Researcher: The target is phage shock protein A from Microcystis.

Target sequence: MRDDLSNLRSSIIEVIALQKRAEQQYNQAQAEVLKWQERVKLALDKGDESLAQEANIKKKHHINTANIIKNQLEKLNIQVDKLKEKLPILERKINEKSIGSIDTIYRSAFERMEAKFMQSEASSQAIGELSPSDMERGFF

Starting minibinder sequence: SEKEEIKEAKELLEEMIKTNKKLYSILKQLAKETGDEDNAEALRAIAKSIKESIKYQEKALEVLAELEEEEEEEEEDED

A model of the two together, with the target as the first chain:
Amino acid sequence: MRDDLSNLRSSIIEVIALQKRAEQQYNQAQAEVLKWQERVKLALDKGDESLAQEANIKKKHHINTANIIKNQLEKLNIQVDKLKEKLPILERKINEKSIGSIDTIYRSAFERMEAKFMQSEASSQAIGELSPSDMERGFF
Amino acid sequence: SEKEEIKEAKELLEEMIKTNKKLYSILKQLAKETGDEDNAEALRAIAKSIKESIKYQEKALEVLAELEEEEEEEEEDED
């Protein structure tokens, strides 16, 4: 179905959008690391070890944030690339499924038409020839 | 084989969901721990985007599971 194809494509598009947003947050976390590194230097210049230690803790927190984001983005990028390679095959199988559904609907409509024809033919007797359609239907 | 390609795609999507769930959980925890509200808000925004992305991935996983089941039935008929 078209909805199935849309769901598959949307899963990839949404991950790509997520990657762009997370890359922005990675860059922001890196900027925070530089900001707190400068504050460590300023605190040490003043001889304030307590302030320097507090600033260093905040710097390390932002380093950890950046590392986590980067590691997960690398995994997602690999997974997206591999899934994209399989997309043509998956799209073909989904399209084949849609064609099968159309054939089922068409067959049902054809069966209703033949039932009406069989009623009409019973009213006017066929002279010596039987329709091969009787054998093809199987449920009359 | 197409059956194997569908299975591999399903496994990839399952791994993507796991990766995103881990990232979501980690970013939510970091947002609670950070003292910088601007950074916490940014982390919560990414986590929300990840949670939404997981919904699309779960829908796609249902599609792949259905394709895998149909491919197994077709292979059985060919035997």

Modeller: All structures and effects discussed here are computed predictions, not measurements, and real binding may differ.

Researcher: What happens with p.Ala60Arg and p.Glu71Asp, both in the binder's second helix?

Modeller: This mutant is a far poorer predicted binder than the starting design. Originally, binder Ala60 rests against target Leu8, and binder Glu71 forms a salt bridge with target Lys93. Arginine may be too bulky, or aspartate too short, but the mutant cannot be placed reliably, so neither can be singled out.

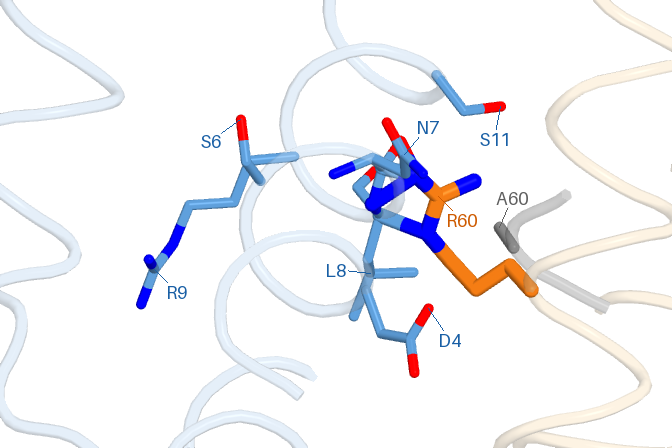
Binder p.Ala60Arg near target Asn7, Leu8 and Ser11, with the old side chain gray, the new one orange and target residues blue. Throughout, dashed lines are the polar contacts of just the one model drawn; the text follows the consensus of the predictions, so the two can differ.

Researcher: How about p.Glu15Thr with p.Glu33His, in the first helix?

Modeller: They are predicted to weaken binding greatly. The original glutamates only graze target Gln79 and His61, respectively, and the mutant has no dependable bound arrangement. Such slight contacts don't explain the loss.

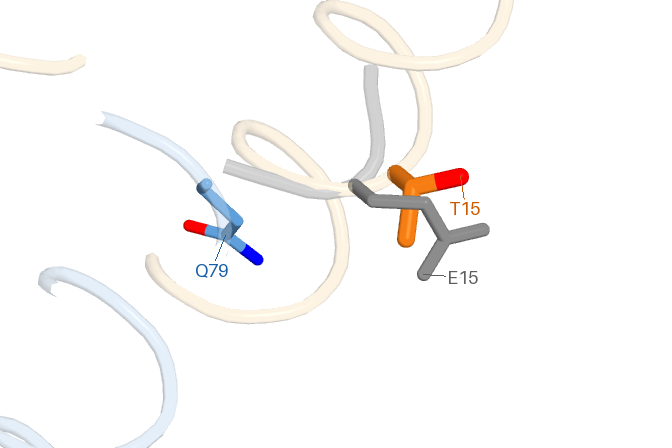
Binder p.Glu15Thr beside target Gln79.

Researcher: And p.Leu12Tyr with p.Glu33Tyr, in that same helix?

Modeller: That pair is expected to hurt badly, so the starting design remains the running best. Binder Leu12 lies against target Lys82 and Lys86, while binder Glu33 is peripheral. An aromatic ring might crowd the lysines, but the mutant's placement is uncertain and either substitution could be responsible.

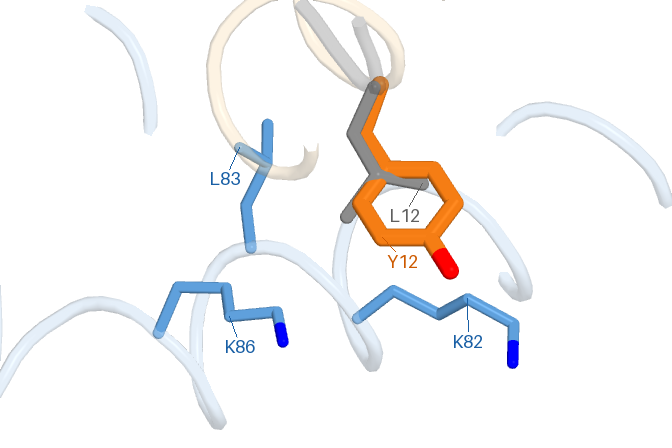
Binder p.Leu12Tyr among target Lys82, Leu83 and Lys86.

Researcher: What do p.Ala45Pro and p.Ala47Leu do in the second helix?

Modeller: They give a better predicted binder, which becomes the running best. Neither alanine has a steady target contact, nor does the new leucine, and the proline just brushes target Arg21. Elsewhere, binder Ile46 gains target Leu18, and binder Lys22 no longer sits near the like charge of target Lys75, although contacts with target Leu76 and Thr65 are lost. Proline can bend a helix, so the benefit may come from a shifted fit, but the credit belongs to the pair.

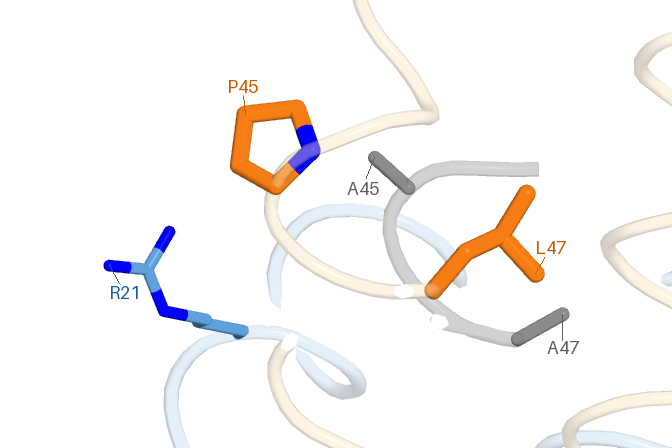
Binder p.Ala45Pro and p.Ala47Leu, shown with target Arg21.

Researcher: Building on that, what about p.Ile46Tyr and p.Ser53Leu in the same helix?

Modeller: Together they are predicted to weaken binding, and are dropped. Binder Ile46 touches target Leu18, Arg21, Ala22 and Gln25, whereas tyrosine keeps only Arg21 and Gln25. Binder Leu53 presses against target Glu14, Val15 and Leu18, which serine hardly reaches, but binder Leu13 loses target Leu83 and binder Tyr56 loses target Ser11. The added bulk may disturb packing elsewhere.

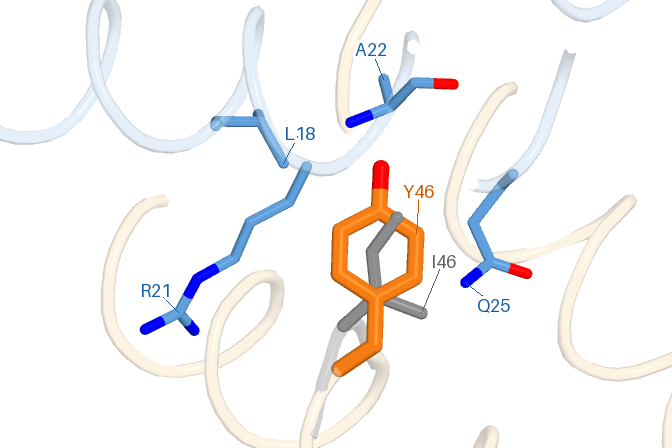
Binder p.Ile46Tyr with target Leu18, Arg21, Ala22 and Gln25.

Researcher: How do p.Glu2Arg and p.Ile6Val fare, near the binder's N-terminus?

Modeller: The result is a much poorer predicted binder, with no trustworthy position on the target. In the running best, binder Glu2 pairs with target Lys93, though it also lies near target Glu96, and binder Ile6 skims target Leu90. Arginine could be repelled by that lysine, but the valine's share is unknown.

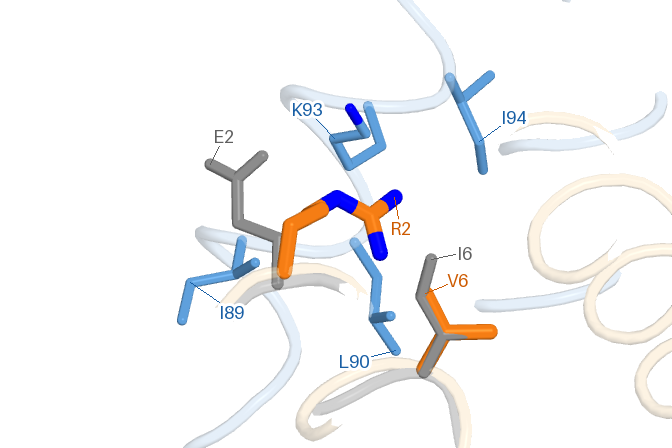
Binder p.Glu2Arg and p.Ile6Val, laid onto the earlier design's pose, near target Ile89, Leu90, Lys93 and Ile94.

Researcher: What does p.Leu12Ile do alone?

Modeller: It is predicted to strengthen binding and joins the running best. Isoleucine keeps the leucine's contacts with target Lys82, Leu83 and Lys86 and adds target Gln79. Binder Glu2 also gains a salt bridge to target Arg92. Branching nearer the backbone may suit this patch, where the lysines' hydrocarbon stems can extend the nonpolar surface.

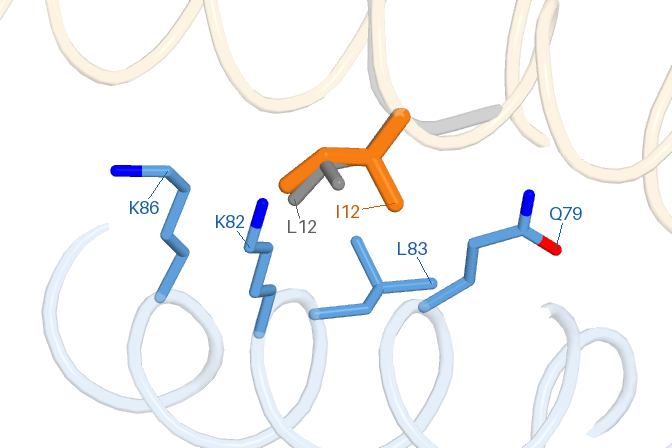
Binder p.Leu12Ile among target Gln79, Lys82, Leu83 and Lys86.

Researcher: And p.Met16Glu, one turn along the first helix?

Modeller: It is expected to hurt, so methionine stays. Binder Met16 reaches target Val15 and Gln79, but glutamate retains only Gln79. A new contact between binder Thr19 and target Lys75 does not compensate. The likely cost is trading hydrophobic packing for a charge in rather nonpolar surroundings.

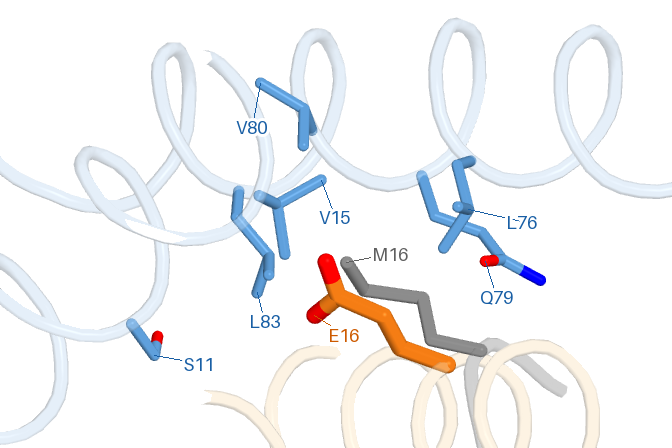
Binder p.Met16Glu near target Val15, Gln79, Val80 and Leu83.

Researcher: What comes of p.Ser49Asp with p.Glu71Gln in the second helix?

Modeller: Predicted binding is about the same, and the running best stands. At binder position 49, a hydrogen bond to target Arg21 becomes a salt bridge, while at position 71 a salt bridge to target Lys93 becomes a hydrogen bond. Binder Ile46 also loses target Gln25. The changes may cancel, or each may matter little.

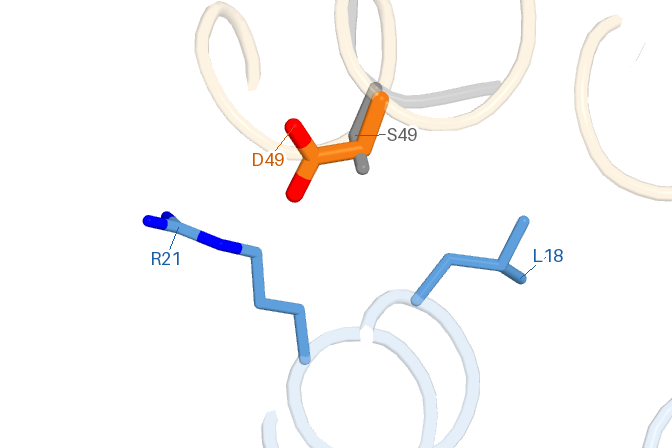
Binder p.Ser49Asp beside target Leu18 and Arg21.

Researcher: Back in the first helix, what about p.Ile12Val and p.Glu15Gln?

Modeller: They are expected to make little difference and are not kept. Valine holds target Gln79, Lys82 and Leu83 but lets go of Lys86, while binder Met16 picks up target Leu83. Binder position 15 only grazes target Gln79 either way. A smaller branched side chain seems adequate at binder position 12.

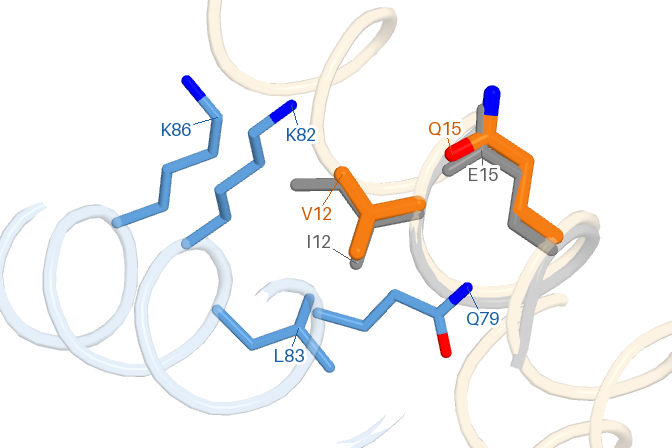
Binder p.Ile12Val and p.Glu15Gln with target Gln79, Lys82, Leu83 and Lys86.

Researcher: And one substitution in each helix, p.Glu15Lys and p.Glu70Met?

Modeller: This is a comparable predicted binder, leaving the running best in place. Binder residue 15 still scarcely meets target Gln79, and binder Met70 leans on target Lys97 as the glutamate does. A contact with target Lys75 appears, while others with target Ile68 and Thr65 disappear. Neither negative charge looks essential here.

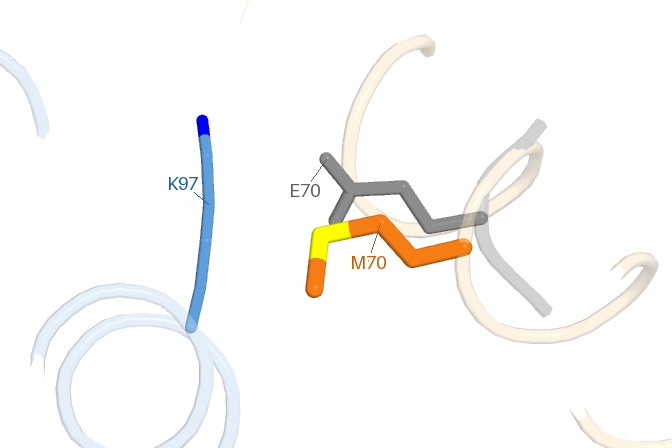
Binder p.Glu70Met beside target Lys97.

Researcher: What is the effect of p.Ala9Leu in the first helix?

Modeller: It is predicted to weaken binding sharply. Binder Ala9 sits against target Leu90, and leucine touches target Lys86 as well. However, binder Glu5 switches its salt bridge from target Lys86 to Lys93, and binder Glu2 switches from target Arg92 and Lys93 to Lys97. This suggests that the larger side chain pushes the helix out of place, despite making more contact itself.

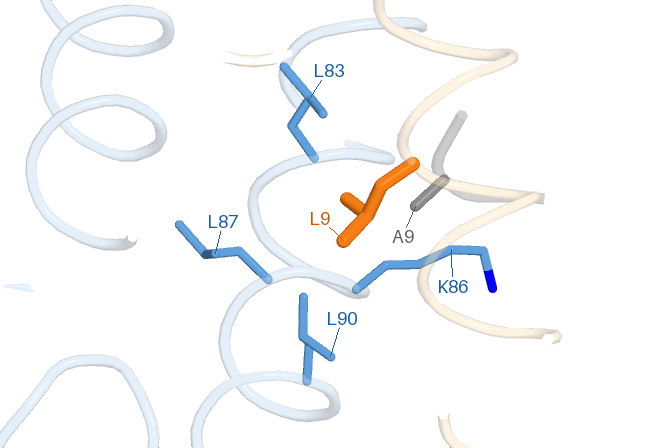
Binder p.Ala9Leu among target Leu83, Lys86, Leu87 and Leu90.

Researcher: How about p.Glu5Asn in the first helix with p.Ala42Val in the second?

Modeller: That mutant is a far poorer predicted binder. Asparagine still touches target Ile89, but offers target Lys86 a hydrogen bond in place of a salt bridge. Valine brushes target Gln25, where alanine has no stable contact. Binder Ala9 loses target Leu90, binder Ile12 loses target Lys86, and binder Ser49 loses its hydrogen bond to target Arg21. The salt bridge may anchor this region, though its effect isn't isolated.

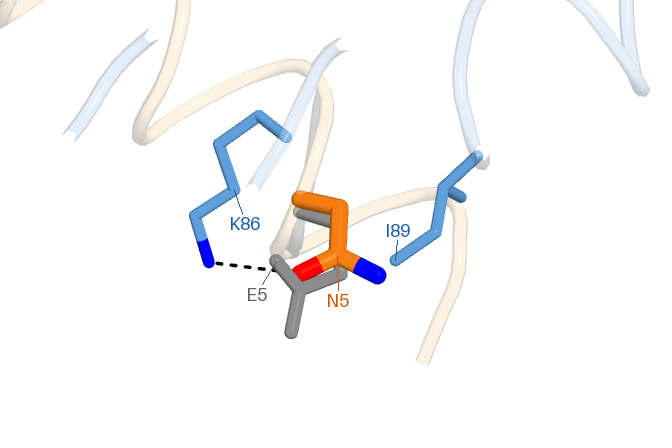
Binder p.Glu5Asn beside target Lys86 and Ile89.

Researcher: What about p.Ala9Asp together with p.Tyr56His?

Modeller: They are expected to hurt severely, and no reliable complex emerges. In the running best, binder Ala9 meets target Leu90, and binder Tyr56, in the second helix, covers target Ser10, Ser11 and Glu14. Burying a charge against leucine would plausibly be costly, although histidine may contribute.

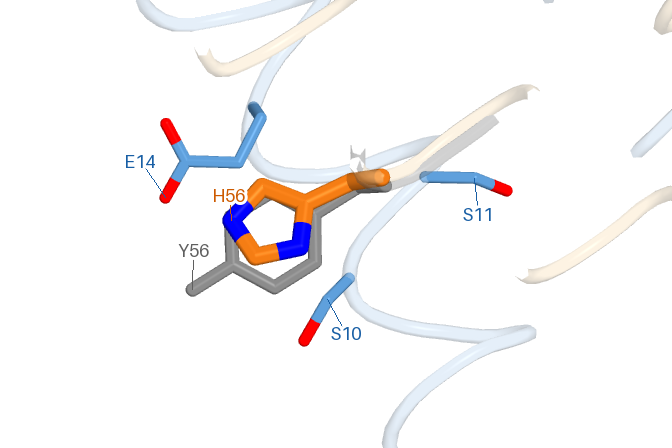
Binder p.Tyr56His, laid onto the earlier design's pose, near target Ser10, Ser11 and Glu14.

Researcher: And p.Ile46Asn by itself?

Modeller: Predicted binding hardly changes, and isoleucine stays. Asparagine keeps target Arg21 but gives up Leu18, Ala22 and Gln25. Meanwhile, binder Ser53 gains target Glu14 and binder Ile26 loses target Thr65. Much of the packing at binder position 46 thus seems dispensable, so the earlier mutant with tyrosine there more likely suffers from added bulk at 46 or 53.

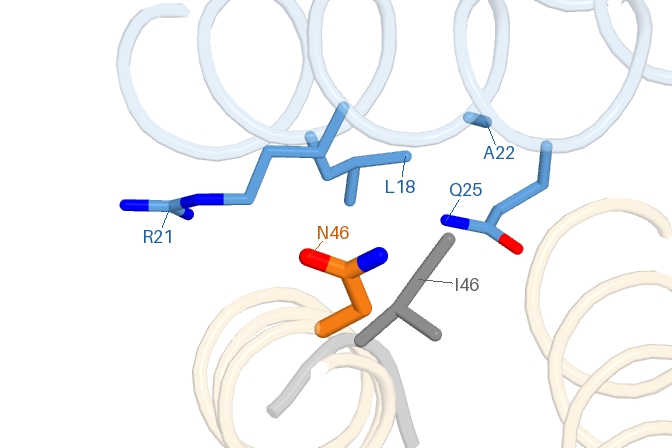
Binder p.Ile46Asn with target Leu18, Arg21, Ala22 and Gln25.

Researcher: What do p.Ser49Ala and p.Lys59Arg do in the second helix?

Modeller: They are expected neither to help nor to hurt appreciably, and are left out. Alanine cannot make the serine's hydrogen bond to target Arg21, and only skims that residue and target Leu18. Arginine, like lysine, rests on target Asn7. The hydrogen bond appears to contribute little.

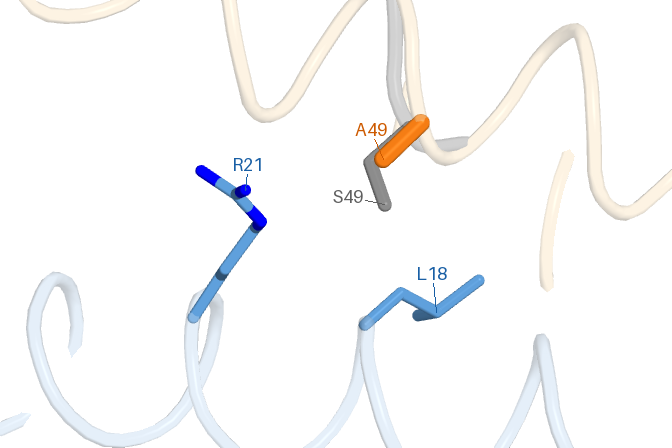
Binder p.Ser49Ala near target Leu18 and Arg21.

Researcher: How does the mutant with p.Glu2Ile and p.Tyr56Thr compare?

Modeller: It is a better predicted binder and becomes the running best. At binder position 2, salt bridges to target Arg92 and Lys93 give way to packing against target Lys93 and Ile94. Binder Thr56 keeps the tyrosine's contacts with target Ser10, Ser11 and Glu14, adds Asn7, and hydrogen bonds to Glu14. Binder Glu5 gains target Leu90 and Lys93, and binder Leu13 gains target Leu8, while binder Ala9, Ile12 and Ile46 lose target Leu90, Lys86 and Leu18, respectively. The nonpolar packing, the hydrogen bond or both could account for the gain.

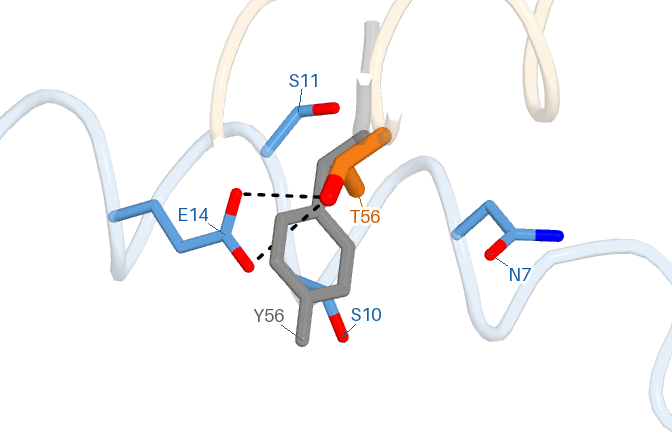
Binder p.Tyr56Thr among target Asn7, Ser10, Ser11 and Glu14.

Researcher: Which design comes out best overall?

Modeller: The one carrying p.Glu2Ile, p.Leu12Ile, p.Ala45Pro, p.Ala47Leu and p.Tyr56Thr. It is a far better predicted binder than the starting design, with a confidently modelled interface.

Its sequence is: SIKEEIKEAKEILEEMIKTNKKLYSILKQLAKETGDEDNAEALRPILKSIKESIKTQEKALEVLAELEEEEEEEEEDED

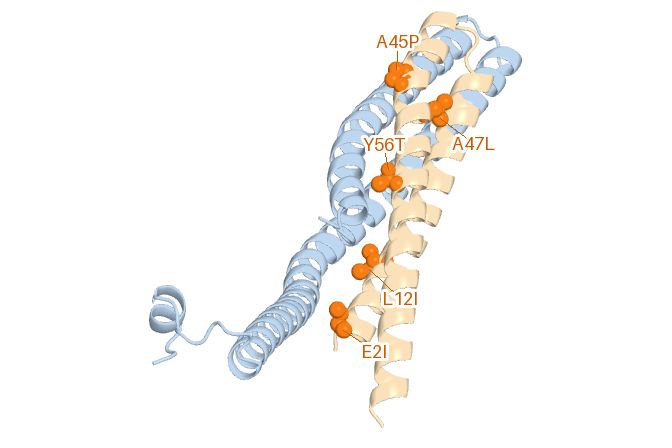
The whole final complex, with the target pale blue, the binder pale orange and side chains that differ from the start as orange spheres.

Researcher: So what does this target want from a binder?

Modeller: The predictions favor two helices with a largely hydrophobic face bordered by polar residues. On the first helix, binder Ile12, Leu13 and Met16 gather around target Leu83, while binder Leu23, Ile26 and Leu27 cover target Ile68 and Ile69. The clearest preferences, from single substitutions, are alanine over leucine at binder position 9, isoleucine over leucine at 12, and methionine over glutamate at 16. Alongside, binder Glu5 and Glu8 pair with target Lys86, and binder Thr19 hydrogen bonds to target Gln79.

The binder's nonpolar Ile2 and small, hydrogen-bonding Thr56 are favored as a pair, as are its Pro45 and Leu47. Binder positions 15, 49, 59 and 70 appear more forgiving in some combinations, and 46 accepts asparagine.

The predictions argue against bulk at binder position 9 and negative charge at 16. More tentatively, since these come from paired substitutions, they disfavor arginine at 2 or 60, aspartate at 9, tyrosine at 12, removing the charge at 5, and enlarging 46 and 53 together.